Side-chain replacements in a minibinder against an HxlR-type protein

The target was an HTH hxlR-type domain-containing protein from an unclassified Brevundimonas.

Target sequence: MDTASHHHFHPVDRRVQAGECVVDAALDLIGGKWKGMIVYQLLSAESLRFNALKRHVGDITQRMLTKQLRELEDAGLVSRTVYAEVPPRVEYRLTQAGRGLAPVVAALRDWGETHLRLRATEDAT

Starting binder sequence: PSEEEELERVLDLVDDMYIALNEGIIEEEEAREQYLKLLERYMGSEEAEEIVEEVIKNKGLSEEELEKLREMAARIFERALERRR

A model of the two together, with the target as the first chain:
Amino acid sequence: MDTASHHHFHPVDRRVQAGECVVDAALDLIGGKWKGMIVYQLLSAESLRFNALKRHVGDITQRMLTKQLRELEDAGLVSRTVYAEVPPRVEYRLTQAGRGLAPVVAALRDWGETHLRLRATEDAT
Amino acid sequence: PSEEEELERVLDLVDDMYIALNEGIIEEEEAREQYLKLLERYMGSEEAEEIVEEVIKNKGLSEEELEKLREMAARIFERALERRR
């Protein structure tokens, strides 16, 4: 959910309000090369610093991770938290909406194990 | 800690400092007081001060500038490592 402080309204919210299939909207929201792995890593470790997240995702550039996190924040799935300890510390975590993706990620993993890994093994036999 | 692990810690401090300054959570003098000593764990005082002052100089700019600050910090850290060899 976008806030009034964002300089543009997220297109997926408008499409759902206009009656588009929510499955299509959800896929557009979390699709792409990196967003699934970022969500997976943040589900696995309550919160992560930027550089730890970059390391866990692997093969992503700093610029691309910044872009992906910005888009996930705009989508309301990720939040950047500045802990006001001394000195302040910054971490990224899933919002409540982002945590709602846990069963989706699990289903994708389970489907992949069943339909992608097993097929590769059978072909090699 | 390995050199890669130390670099990661330095870059995390740059991220923390930049974002805290831009969100108004700390002021410039607090950044000097709180981050300089932590950076000094990984480099000499002159290098640590260079990083802190460059972040302060560039506060309020886009997150693209943070990418440049991280690259600058990595170069300064590498220079400090060469002095230890």

Every structure and binding change described here was computed, not measured.

1. Let's talk about glutamate in place of the binder's Gln34, with asparagine in place of Tyr35. The pair was predicted to hurt binding. In the binder's second helix, Glu34 still lay against the target's Val86 and Pro87. Tyr35 had covered Pro87 and Pro88 in that target loop and hydrogen-bonded to the Pro88 backbone, whereas the shorter asparagine reached only Pro87. The starting design remained the incumbent.

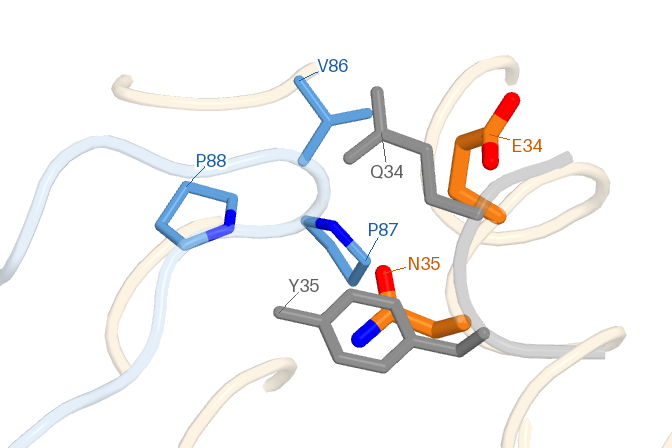
Glutamate and asparagine in place of Gln34 and Tyr35 near the target's Val86, Pro87 and Pro88, with old side chains gray, new ones orange and target residues blue. In every panel, a dashed line is a polar contact in that particular model; the text follows the consensus of the predictions, so the two can differ.

2. Applied alone, glutamate in place of Gln34 was predicted to be neutral for binding, and the incumbent stayed. Glutamate is nearly the same shape as glutamine and kept its contacts with the target's Val86 and Pro87. That pointed to the loss of Tyr35 as the likely cause of the previous setback.

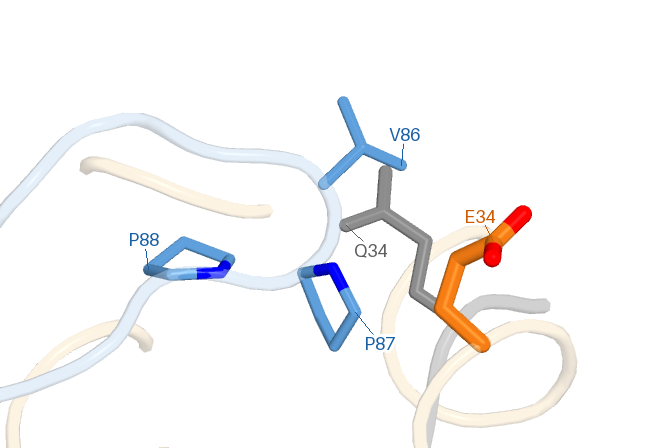
Glutamate in place of Gln34, beside the target's Val86, Pro87 and Pro88.

3. Introducing tyrosine in place of Asp15 and histidine in place of Arg70 increased the binder's predicted affinity. In the first helix, Asp15 had only grazed the target, but tyrosine settled against its Phe50, Val90 and Tyr92 and hydrogen-bonded to Tyr92. An aromatic ring plausibly suited this largely nonpolar patch. In the fourth helix, His70 retained arginine's contacts with the target's Phe50 and Gln62 but lost a hydrogen bond to Asn51. Both replacements entered the new incumbent.

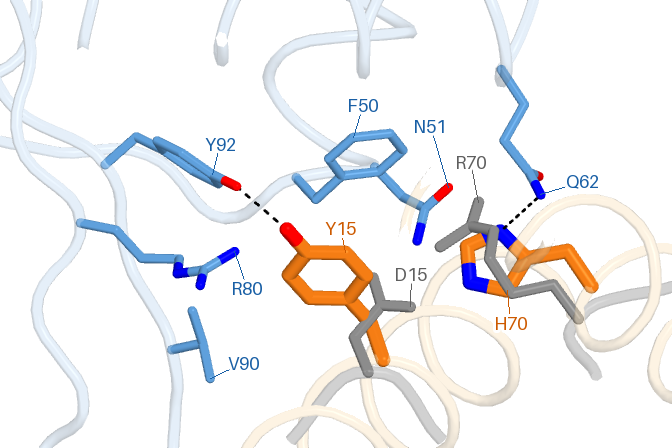
Tyrosine and histidine in place of Asp15 and Arg70, with target residues including Phe50, Gln62, Val90 and Tyr92.

4. The mutant with leucine in place of Asp12 and serine in place of Asp16 was a far weaker predicted binder than the incumbent. Both aspartates lay in the first helix. Asp12 had touched the target's Arg49 and hydrogen-bonded to Asn51, while Asp16 had formed a salt bridge with Arg49 and a hydrogen bond to the Val90 backbone. The mutant could not be placed reliably on the target, perhaps because it had lost both acids beside Arg49.

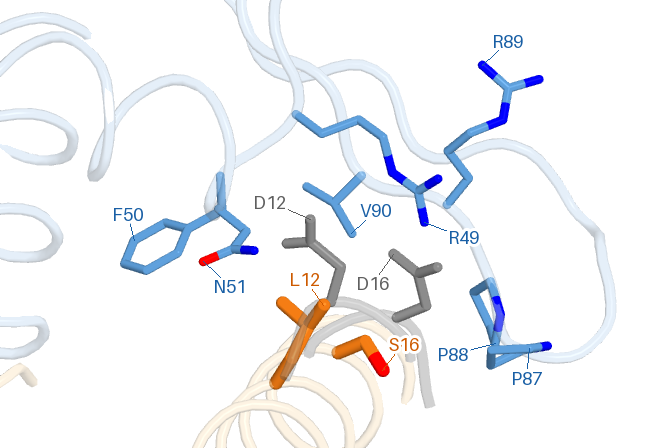
Leucine and serine in place of Asp12 and Asp16, with target residues including Arg49, Asn51 and Val90.

5. Now consider alanine in place of Gln34, with phenylalanine in place of Glu63. Together they hurt predicted binding badly. Alanine still touched the target's Pro87 but no longer Val86. In the binder's fourth helix, phenylalanine traded a salt bridge with the target's Arg80 for contact with Thr66. Either loss could have mattered, and neither replacement was kept.

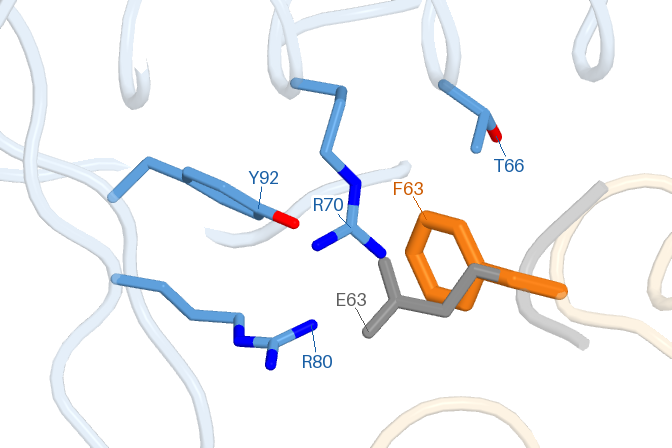
Phenylalanine in place of Glu63, near the target's Thr66, Arg70, Arg80 and Tyr92.

6. In this binder, asparagine in place of Tyr15 was predicted to be detrimental, so tyrosine stayed. Asparagine touched the target's Phe50 but lost Val90 and Tyr92, including the hydrogen bond. Elsewhere, the binder's Glu8 gained a hydrogen bond to the target's Ala52 backbone, and His70 lost one to Gln62. This single replacement suggested that position 15 needed the ring's reach across the patch.

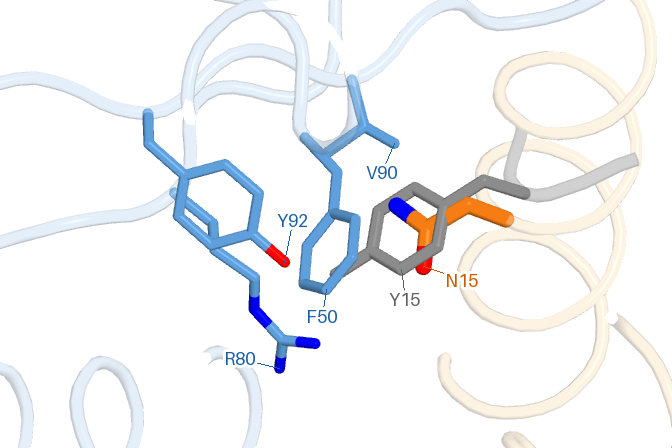
Asparagine in place of Tyr15, facing the target's Phe50, Arg80, Val90 and Tyr92.

7. Introducing glutamine in place of Glu8 and arginine in place of Asp12 sharply decreased predicted affinity, and the incumbent stood. Glu8, early in the first helix, had formed a salt bridge with the target's Arg55, and Asp12 had hydrogen-bonded to Asn51 beside Arg49. No dependable binding arrangement emerged. Removing two negative charges and adding a positive one probably suited this arginine-rich surface poorly.

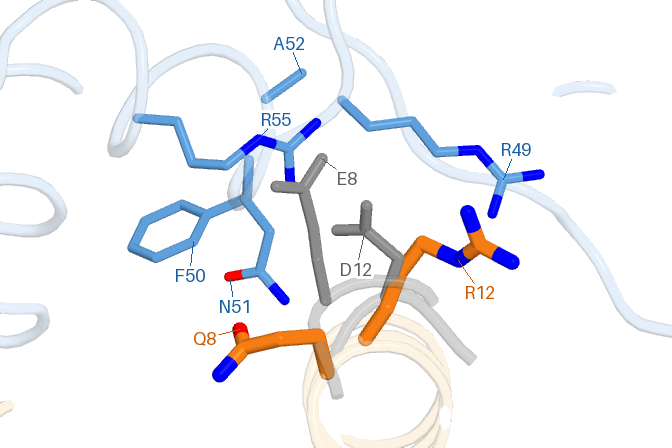
Glutamine and arginine in place of Glu8 and Asp12, with target residues including Arg49, Asn51 and Arg55.

8. The mutant with aspartate in place of Glu8 was about level with the incumbent in predicted binding and was not adopted. The shorter acid preserved both the contact with the target's Asn51 and the salt bridge to Arg55, while several contacts shifted elsewhere. Either length of acidic side chain apparently served here.

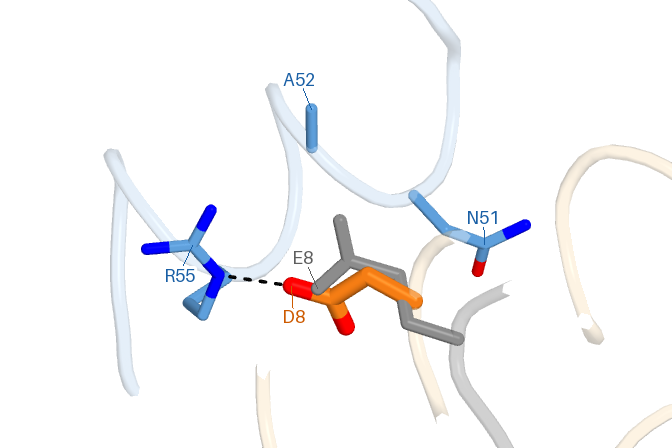
Aspartate in place of Glu8, beside the target's Asn51, Ala52 and Arg55.

9. Let's turn to proline in place of Asp12, with asparagine in place of Ala20. These were predicted to hurt binding severely, and both were dropped. Ala20 had rested against the target's Pro88, where a larger, polar group might fit poorly. Proline removed the acid that bonded to the target's Asn51 and may also have distorted the first helix. The mutant's position on the target was too uncertain to check either idea.

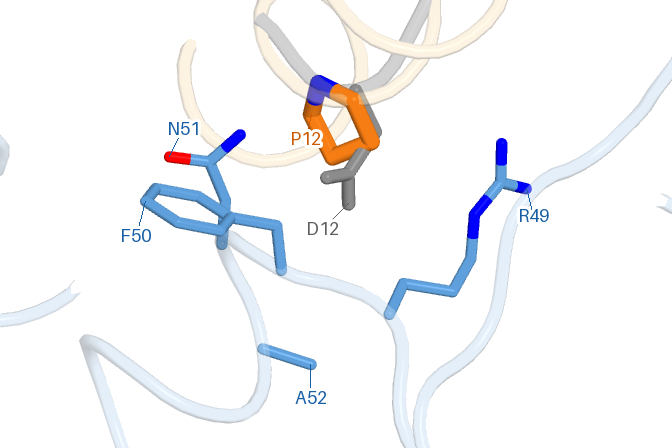
Proline in place of Asp12, laid onto the incumbent's pose near the target's Arg49, Phe50, Asn51 and Ala52.

10. Applied together, aspartate in place of Leu11 and tryptophan in place of Ile19 were predicted to be beneficial. In the first helix, Leu11 had only brushed the target's Asn51, whereas aspartate hydrogen-bonded to it, although the binder's Asp12 gave up some of its own contact there. Tryptophan met the target's Arg80 and Val90 as isoleucine had, perhaps with a broader face. The binder's Glu23 and Ile25 also gained contact with the target's Val82 and Ala84, respectively. The credit could not be divided, and the mutant became the incumbent.

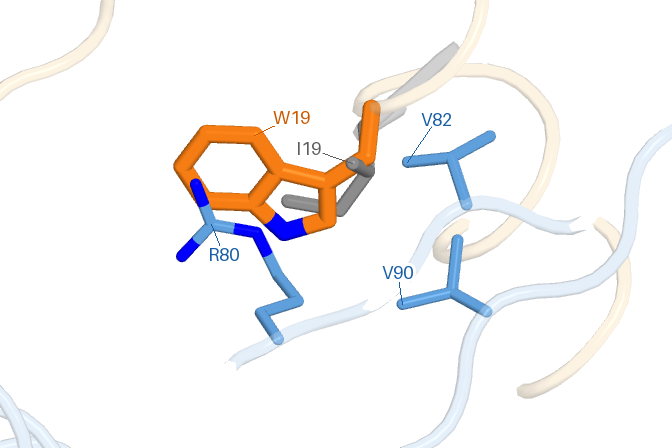
Tryptophan in place of Ile19, against the target's Arg80, Val82 and Val90.

11. Introducing phenylalanine in place of Ile26 and leucine in place of Tyr35 greatly decreased predicted affinity, leaving the incumbent unchanged. From the loop after the binder's first helix, Phe26 kept the target's Pro88 and added Ala84. Leu35, however, made no lasting contact, forfeiting both target prolines and the backbone hydrogen bond. The binder's Gln34 also lost Pro87. This fitted a need for tyrosine's length and hydroxyl, though Phe26 may have contributed.

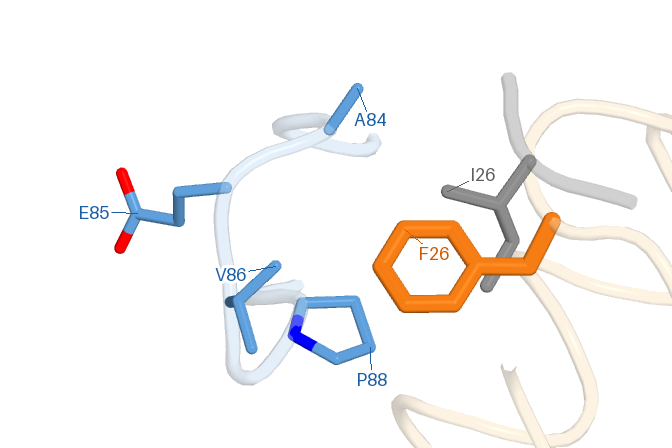
Phenylalanine in place of Ile26, beside the target's Ala84, Glu85, Val86 and Pro88.

12. The mutant with serine in place of Asp16 and glutamine in place of Glu23 was predicted to bind far more weakly than the incumbent. These first-helix acids had formed salt bridges with the target's Arg49 and Arg80, respectively, which neutral side chains cannot do. As with the earlier Ser16 mutant, no trustworthy complex emerged, although serine was never tested alone.

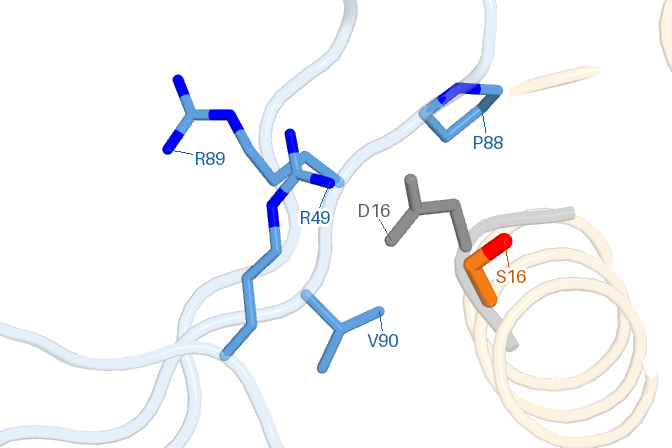
Serine in place of Asp16, near the target's Arg49, Pro88, Arg89 and Val90.

13. Take glycine in place of Ile25, with threonine in place of Glu63. The combination hurt predicted binding and was set aside. From its loop, Ile25 had covered the target's Val82, Ala84 and Pro88, but glycine, lacking a side chain, scarcely reached Pro88. Threonine lost Glu63's contacts with the target's Lys67 and its salt bridge to the target's Arg70. Lost nonpolar contact and lost charge pairing were both plausible causes.

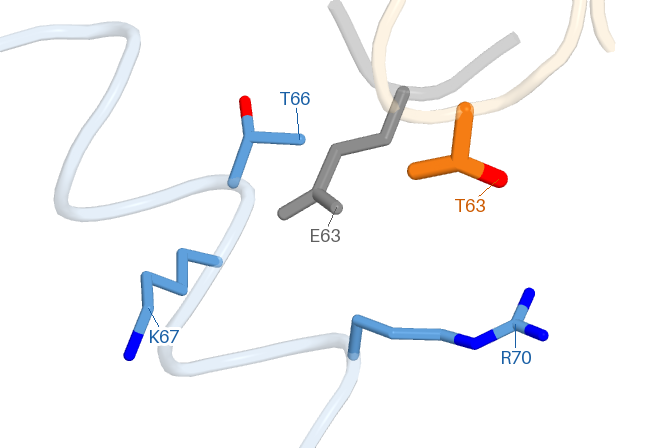
Threonine in place of Glu63, near the target's Thr66, Lys67 and Arg70.

14. On its own, aspartate in place of Glu67 was predicted to be neutral, and glutamate stayed. In the fourth helix, Glu67 had formed a salt bridge with the target's Arg63, while the shorter aspartate only skimmed Gln62 and Arg63. That particular bridge therefore seemed dispensable.

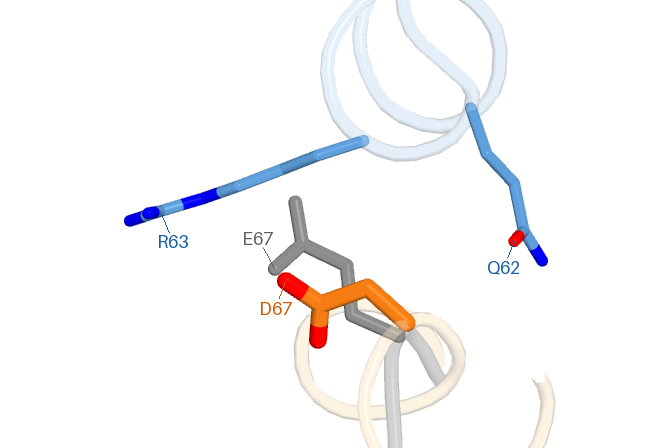
Aspartate in place of Glu67, near the target's Gln62 and Arg63.

15. Introducing arginine in place of His70, which restored the binder's original residue, increased predicted affinity and gave a new incumbent. Arginine lay against the target's Phe50 and Gln62 just as histidine had, so its own contacts did not explain the gain. Nearby shifts may have helped: the binder's Glu67 hydrogen-bonded to Gln62, and Glu71 took over its salt bridge with the target's Arg63. In hindsight, tyrosine had probably driven the improvement in the third mutant.

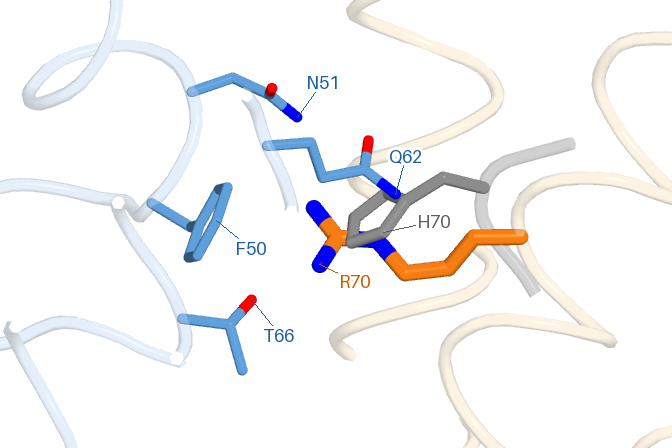
Arginine in place of His70, with the target's Phe50, Asn51, Gln62 and Thr66.

16. The mutant with lysine in place of Asp11 and tyrosine in place of Glu71 was a much weaker predicted binder than the incumbent. Lysine lost the hydrogen bond to the target's Asn51, and tyrosine lost the salt bridge to Arg63 without finding another stable partner. The binder's Glu8 backbone and Arg70 gained hydrogen bonds to Asn51, evidently without compensating. Both replacements made the binder less negative, which may have counted against them on this basic surface.

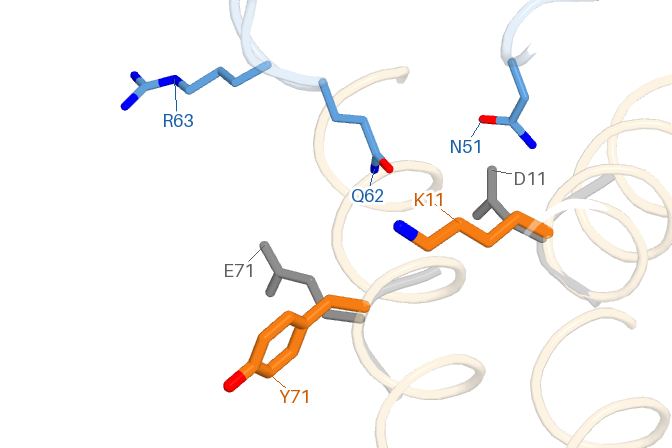
Lysine and tyrosine in place of Asp11 and Glu71, near the target's Asn51, Gln62 and Arg63.

The best design overall was the fifteenth mutant, which carried aspartate in place of Leu11, tyrosine in place of Asp15 and tryptophan in place of Ile19. It was predicted to bind far better than the starting design, with a confidently modelled interface.

Final binder sequence: PSEEEELERVDDLVYDMYWALNEGIIEEEEAREQYLKLLERYMGSEEAEEIVEEVIKNKGLSEEELEKLREMAARIFERALERRR

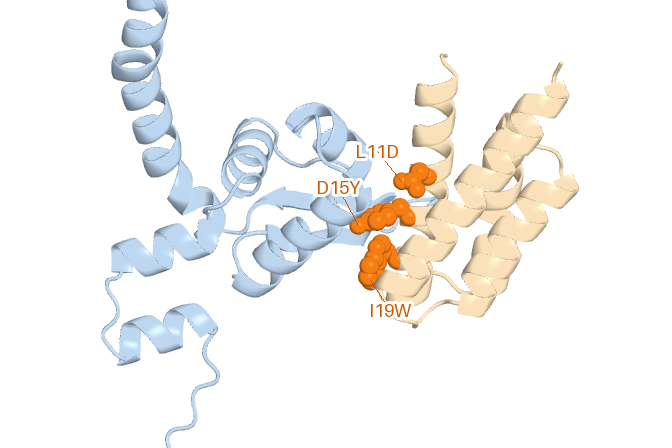
The whole final complex, with the target pale blue, the binder pale orange and side chains that differ from the start as orange spheres.

So what did this target want? The predictions favored a first helix with acids at binder positions 8, 12, 16 and 23, facing the target's Arg55, Arg49 and Arg80. Among those acids they favored tyrosine at 15, against the target's Phe50, Val90 and Tyr92, and the pairing of Asp11 at the target's Asn51 with Trp19 over its Arg80 and Val90.

Around the target's loop at Pro87 and Pro88, they favored keeping the binder's Tyr35 and the nonpolar Ala20, Ile25 and Ile26. In the fourth helix they preferred arginine to histidine at 70, with glutamates at 63 and 71 facing target arginines. Aspartate was tolerated at 8 and 67, as was glutamate at 34.

The predictions argued against shrinking either tyrosine and against replacing interface acids with neutral or positive residues, especially at 12 and 16. Those acids were only ever removed in double mutants, so the overall pattern was firmer than the case for any one position.